Q: The target is an archaeal putative nucleic acid-binding protein containing a PIN domain.

Target sequence: MEIADTTVISNFTLINRLDILANTIKLCTTEEVIEELKACAEKGILMFEFDVDIKIISMDDEERLAFLKLTEKFGRGEASCLAIGMHRKVSILTDDFDARRFAQRTGIPVSGTIGVLVNAVDRGIISKEEGNELLNRMIEKGFYSPFETLDQLLL

Starting minibinder sequence: MSAEEIIELIKKANESKSSEDMKKLFDALKGIGELSEEDLDEVLKFILETNGYRNLASFAIANYDPEYMPTFFAVRDLLREYLKR

The two are predicted to dock like this:
């Protein structure tokens, strides 16, 4: 299972392809991420009503203590994912630069939207052409990507 | 470094998923072009059989680190050549 934060889920939601994320990984998230996605939906920023199965994970007491400290630097969704990743041997998905650096420094397995797209193409869930089209649409919606195409990252 | 030594680093990095083990693996892979043809084929085959490429890509992409991206591309190119055979 992999725990996706608001940045990754919103990238796929904004282009109406949350199905790709859900089909590529065993998708989990947190109550805090769901709260953030609902708040975005209430503001009309995105539509959060897609019919995909997402397992929602609740923090235990130790994770919640770590979470509270992490909210001093990270948003609540990011902090919840990091807190769970610290205490469980599970990967997190985030596109936030600071969250990714923190995860790497503390040994939390981390990936992001580009990693999901590369994985989906590599497994044949989508074609390379479709993967690049999805990436372009995400960039148009504000995703800051260091790559304009997936081609460099594929075998 | 031998194919056996690099393969042990791949196994350890795949199991631990730690940044430290991935850095050790990438440092060793900087010398991949110096391997004998036989050792190189053994390493490339192991990467493909264990989903090692996906893990290498994930680490290199995570920070887009200029220290490790050239090594990732070198391994990618070698794997592309291997798959043509």
């Amino acid at each position: 299972m992999e725990i996706a934060d608001t940045t990754v889920i919103s990238n796929f939601t904004l282009i109406n392809r949350l199905d790709i994320l859900a089909n590529t990984i065993k998708l989990c998230t947190t109550e805090e991420v769901i709260e953030e996605l609902k708040a975005c939906a209430e503001k009309g920023i995105l539509m959060f009503e897609f019919d995909v199965d997402i397992k929602i994970i609740s923090m235990d007491d130790e994770e919640r203590l770590a979470f509270l400290k992490l909210t001093e630097k990270f948003g609540r969704g990011e902090a919840s994912c990091l807190a769970i990743g610290m205490h469980r041997k599970v990967s997190i998905l985030t596109d936030d630069f600071d969250a990714r650096r923190f995860a790497q420094r503390t040994g939390i397995p981390v990936s992001g939207t580009i990693g999901v797209l590369v994985n989906a193409v590599d497994r044949g869930i989508i074609s390379k052409e479709e993967g690049n089209e999805l990436l372009n649409r995400m960039i148009e919606k504000g995703f800051y990507s260091p790559f304009e195409t997936l081609d460099q990252l594929l075998l | 470094m031998s194919a056996e030594e690099i393969i042990e680093l791949i196994k350890k990095a795949n199991e631990s998923k730690s940044s430290e083990d991935m850095k050790k693996l990438f440092d060793a892979l900087k010398g991949i072009g110096e391997l004998s043809e036989e050792d190189l084929d053994e390493v490339l085959k192991f990467i493909l059989e264990t989903n090692g490429y996906r893990n290498l890509a994930s680490f290199a992409i995570a920070n887009y680190d200029p220290e490790y991206m050239p090594t990732f591309f070198a391994v990618r190119d070698l794997l592309r050549e291997y798959l043509k055979r």

A: Every structure and outcome here is a computed prediction, and none has been measured.

Q: The first candidate swaps Y53N and R80Q in the binder. How does it fare?

A: It underperforms the starting design in silico. Y53 in helix 4 hydrogen-bonds to the backbone of target L153, R80 in helix 5 does so with D151 and L154, and both rest against L155. The shorter amides may not reach this terminal stretch, but the candidate cannot be placed reliably, and neither swap can be blamed alone. The starting design remains the parent.

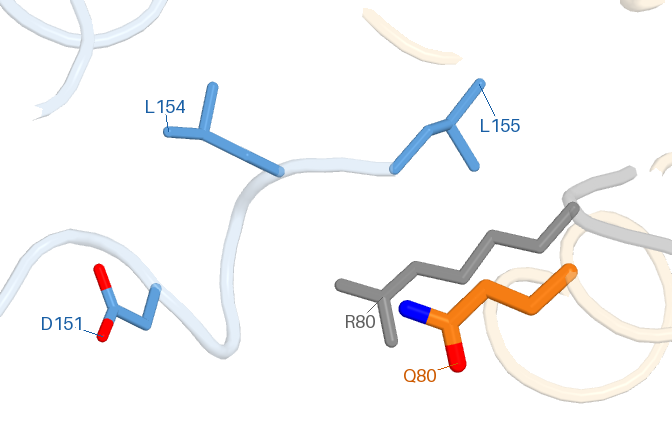
R80Q is shown near target D151, L154 and L155, with the old side chain gray, the new one orange and target residues blue. Here and below, any dashes link polar atoms that lie close in one sampled model; the text follows the consensus of the predictions, so the two can differ.

Q: What about L83F?

A: In silico, it underperforms the parent. L83, near the end of helix 5, lies against target L155. Phenylalanine is also hydrophobic, but its rigid ring may fit less well there. The modelled complex is too uncertain to show new contacts, and leucine stays.

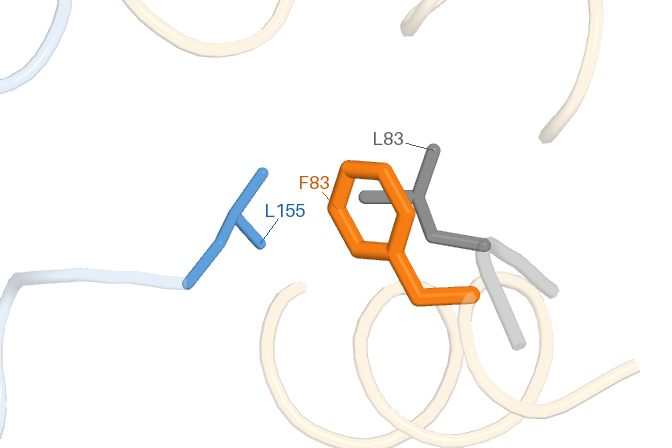
L83F is shown beside target L155.

Q: And F72W, in the same helix?

A: This also underperforms in silico and is dropped. F72 sits against target L153, whereas the tryptophan version has no dependable predicted placement. The larger indole may not match the space the phenyl ring fills.

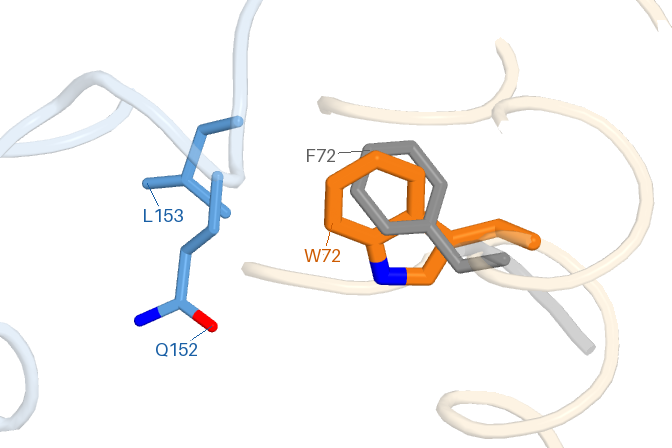
F72W is shown with target Q152 and L153.

Q: What does S19P do?

A: It outperforms the parent in silico by a wide margin and becomes the new parent. Serine, at the start of helix 2, only grazes target Q104. Proline nestles against Q104, G107 and I108, while binder N63 loses its close contact with Q104. Proline is well tolerated in a helix's first turn, and its compact nonpolar ring probably suits this patch where a target helix runs into a loop.

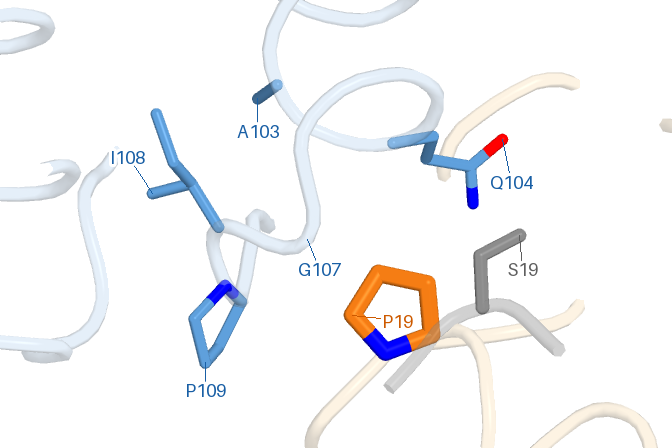
S19P is shown with target Q104, G107, I108 and P109.

Q: How does I61F compare?

A: It underperforms heavily in silico, so isoleucine is kept. I61 in helix 4 lies against target I114 and L153, and its backbone hydrogen-bonds to R100. With phenylalanine, no trustworthy arrangement emerges. A plausible reading is that this hydrophobic site has too little room for a ring.

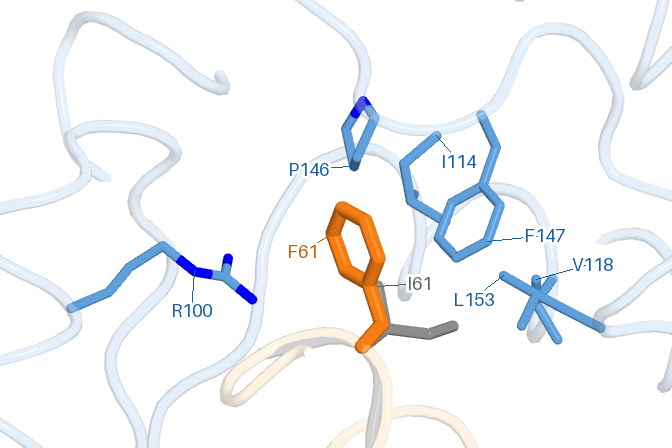
I61F is shown among target R100, I114, F147 and L153.

Q: Suppose S58I and Y64Q are made together.

A: The pair outperforms the parent in silico, and both carry forward. S58 in helix 4 only skims target V110 and S111, while isoleucine settles against S111 and G115. In the following loop, Y64 contacts target P146 and F147, and glutamine keeps only P146. Binder I61 also gains target V118, although the backbone hydrogen bonds from I61 and A62 to R100 disappear. Better nonpolar coverage along helix 4 may explain the gain, but the swaps' contributions cannot be separated.

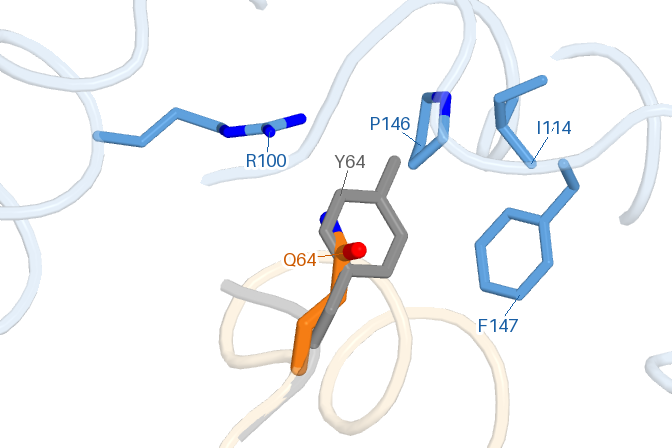
Y64Q is shown near target R100, P146 and F147.

Q: What comes of F72L with L83F?

A: The candidate falls far behind, underperforming in silico, and is set aside. The parent's F72 and L83 meet target L153 and L155 respectively, but the new contacts cannot be predicted with confidence. L83F was unfavorable alone in an earlier parent, so the cost of shrinking F72 is unclear.

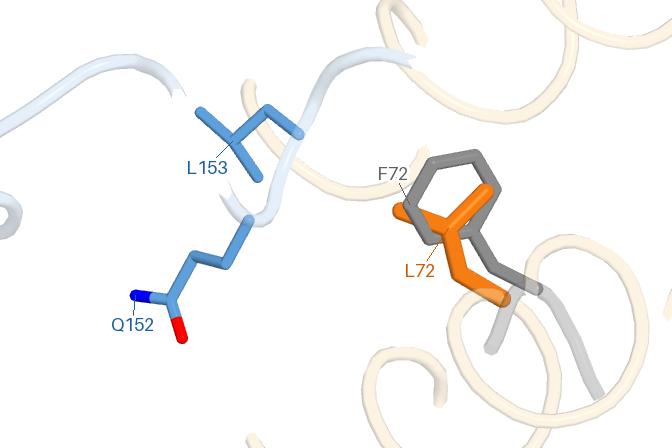
F72L is shown with target Q152 and L153.

Q: And R54Q with A62L, both in helix 4?

A: Together they underperform in silico, leaving the parent unchanged. R54 forms a salt bridge with target D122, hydrogen-bonds to N119 and lies close to the like-charged R123. Glutamine keeps only a contact with N119. At 62, alanine touches target V110, whereas leucine reaches I114 and F147 and regains the backbone hydrogen bond to R100. Meanwhile, binder I61 loses V118 and Q64 loses P146. Either the missing salt bridge or crowding by leucine could be responsible.

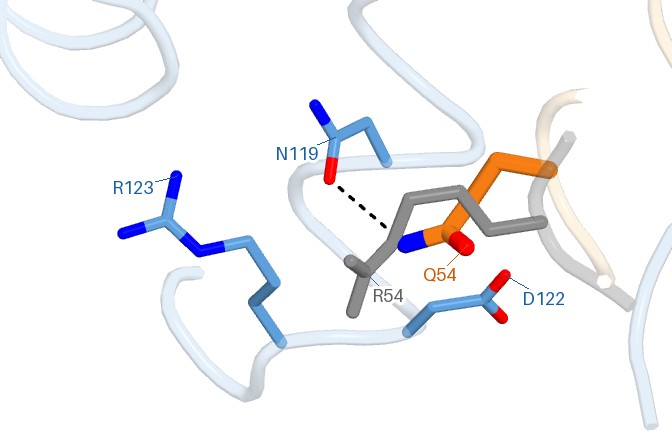
R54Q is shown with target N119, D122 and R123.

Q: What happens when K17E reverses a charge?

A: It underperforms in silico and is not kept. In this binder loop, lysine and glutamate both merely brush target P109, so the direct contacts do not explain the result. Binder P19 loses target I108 and I58 loses S111, which suggests a small shift in how the binder sits.

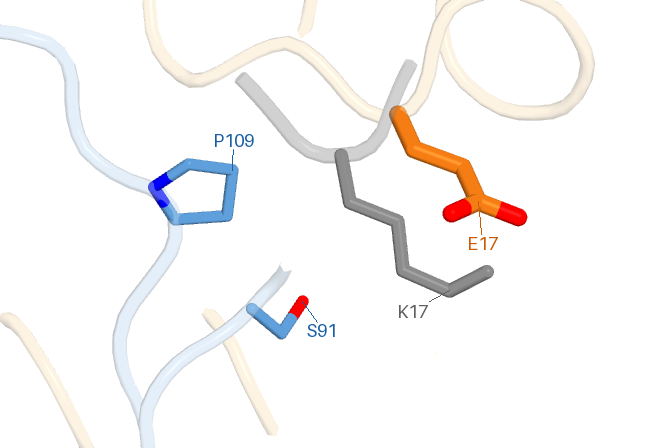
K17E is shown near target S91 and P109.

Q: How about P19S with I61L?

A: That combination underperforms in silico by a large margin, and neither swap stays. Proline covers target Q104, G107, I108 and P109, while serine only just reaches Q104. Leucine at 61 retains I114, F147 and L153 but lets go of V118. The earlier gain from S19P suggests that undoing it is costly, though leucine's share is unknown.

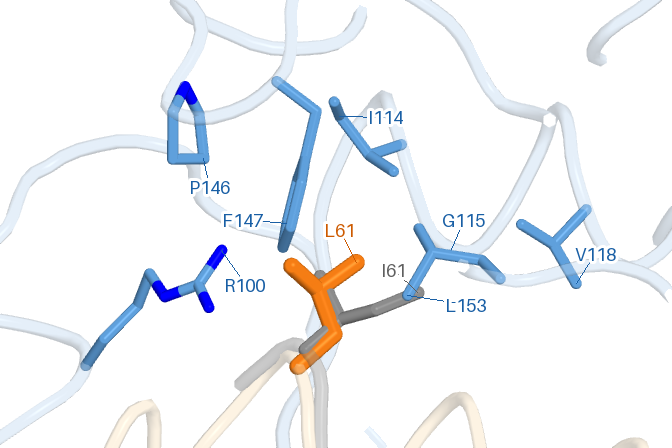
I61L is shown among target I114, V118, F147 and L153.

Q: What is the result of N63S?

A: It outperforms the parent in silico and takes its place. At the end of helix 4, both asparagine and serine make only glancing contact with target Q104. The contacts offer no explanation for the improvement.

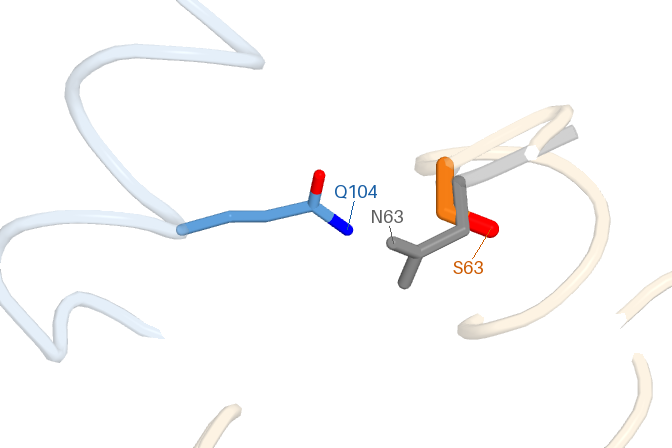
N63S is shown beside target Q104.

Q: And S18R?

A: In silico it is on a par with the parent, which keeps its serine. S18, in the loop before helix 2, hardly contacts target P109. Arginine brings a positive charge near target K89, which could be repulsive, yet no clear penalty appears.

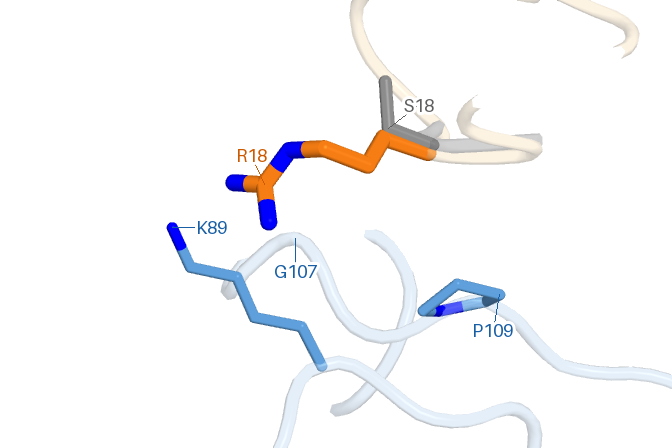
S18R is shown with target K89, G107 and P109.

Q: What about A57L and I58N, neighbors in helix 4?

A: They underperform sharply in silico and are discarded. Leucine at 57 presses against target V118 and L153, which alanine only grazes. Asparagine at 58 keeps isoleucine's contact with S111 and adds a hydrogen bond to it. However, binder R54 loses its salt bridge with target D122, and Y53 loses L154. Added bulk or polarity may displace the helix, so new local contacts can come at a cost elsewhere.

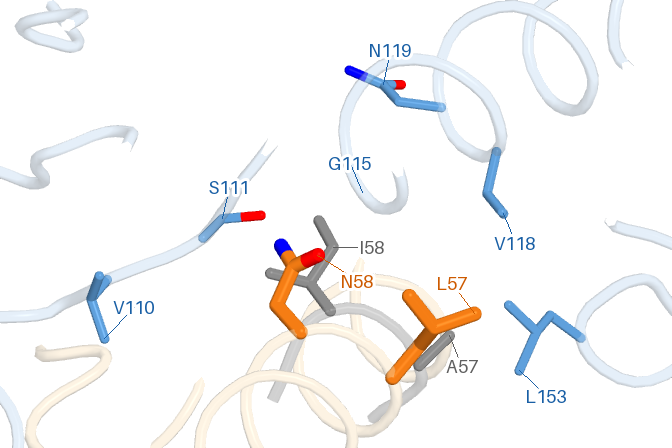
A57L and I58N are shown with target S111, G115, V118 and L153.

Q: How do P19K and R80K fare together?

A: This candidate greatly underperforms in silico, so the parent stands. P19 fits against target Q104, G107 and I108, while R80 hydrogen-bonds to the backbone of D151 and L154 and touches L155. Lysine lacks both proline's compact ring and arginine's forked hydrogen-bonding group. Either loss might matter, but the model cannot settle on a convincing complex.

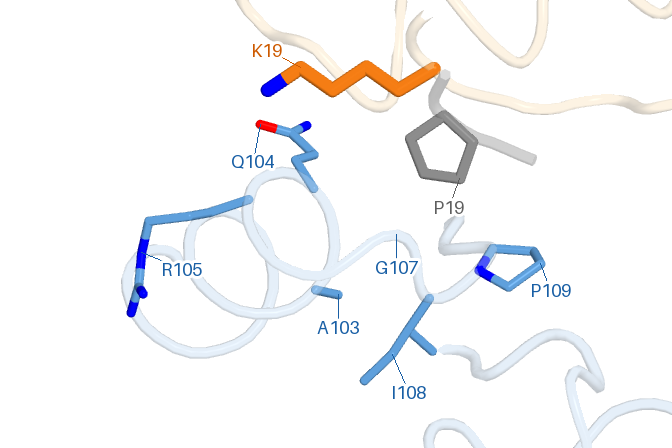
P19K is shown near target Q104, G107, I108 and P109.

Q: What does Y53F do?

A: It roughly matches the parent in silico and is not adopted. Removing the hydroxyl removes the hydrogen bond to the backbone of target L153, but the ring lies against L153, L154 and L155. Hydrophobic contact seems sufficient here.

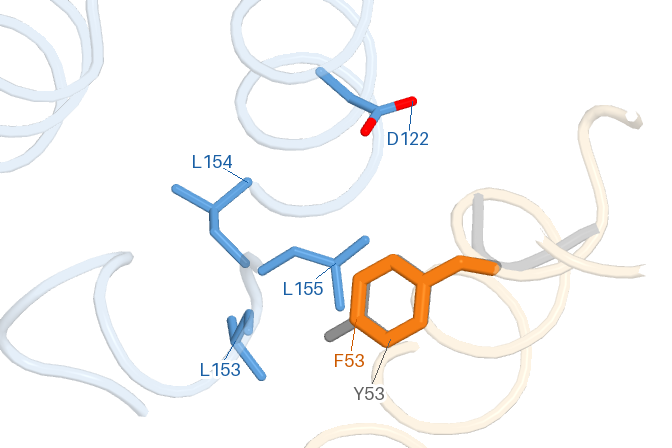
Y53F is shown with target L153, L154 and L155.

Q: And Y53F combined with I61V?

A: This pair outperforms the parent in silico, and both swaps are kept. F53 again gives up the hydrogen bond and rests on the target's terminal leucines. Valine at 61 retains target I114 and L153, trading V118 for F147. Binder I58 gains G115, and Q64 leaves P146 for F97, hydrogen-bonding to its backbone. Since Y53F alone changes little in the same parent, I61V probably drives the gain, perhaps by letting helix 4 sit more snugly.

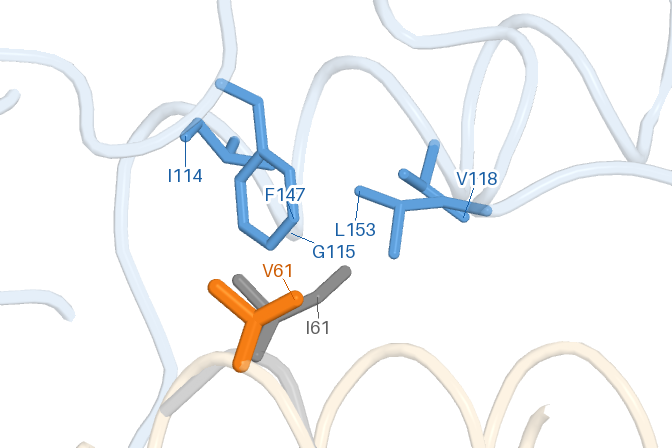
I61V is shown among target I114, V118, F147 and L153.

Q: Which design is best overall?

A: That last candidate, carrying S19P, Y53F, S58I, I61V, N63S and Y64Q. It far outperforms the starting design in silico, and its interface is predicted with confidence.

Final sequence: MSAEEIIELIKKANESKSPEDMKKLFDALKGIGELSEEDLDEVLKFILETNGFRNLAIFAVASQDPEYMPTFFAVRDLLREYLKR

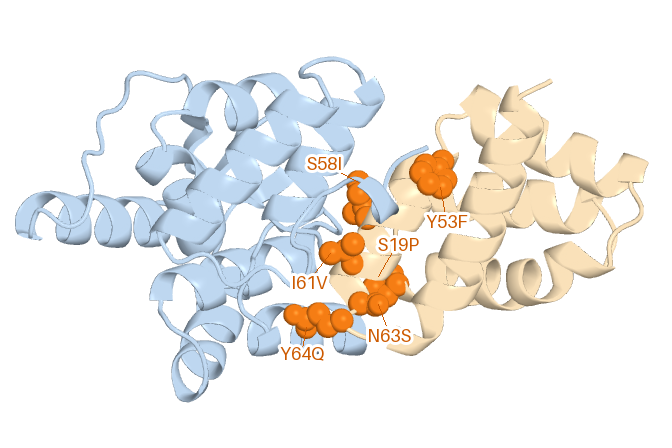
The final complex is shown with the target pale blue, the binder pale orange and the side chains that differ from the start as orange spheres.

Q: What does this target want from a binder?

A: The predictions favor well-fitted hydrophobic side chains around the target's terminal leucines, L153 to L155: an aromatic ring at binder position 53, phenylalanine at 72, and leucine at 83 alongside L79, which was never varied. They also favor proline at 19 against target Q104, G107 and I108, and a modest, beta-branched residue at 61, such as valine, against I114, F147 and L153.

Binder R54 pairs with target D122, and R80 hydrogen-bonds to the backbone of D151 and L154. Both look worth keeping, although each was only changed alongside another swap. Similar caution applies to I58 against target G115 and Q64 against F97, which arrived together. Serine is preferred to asparagine at 63, for unclear reasons.

The predictions disfavor phenylalanine at 61 or 83, tryptophan at 72 and glutamate at 17. Candidates that enlarge A57 or A62 also fall behind, though each carries a second swap. On this modelled surface, a close fit appears to count for more than added bulk.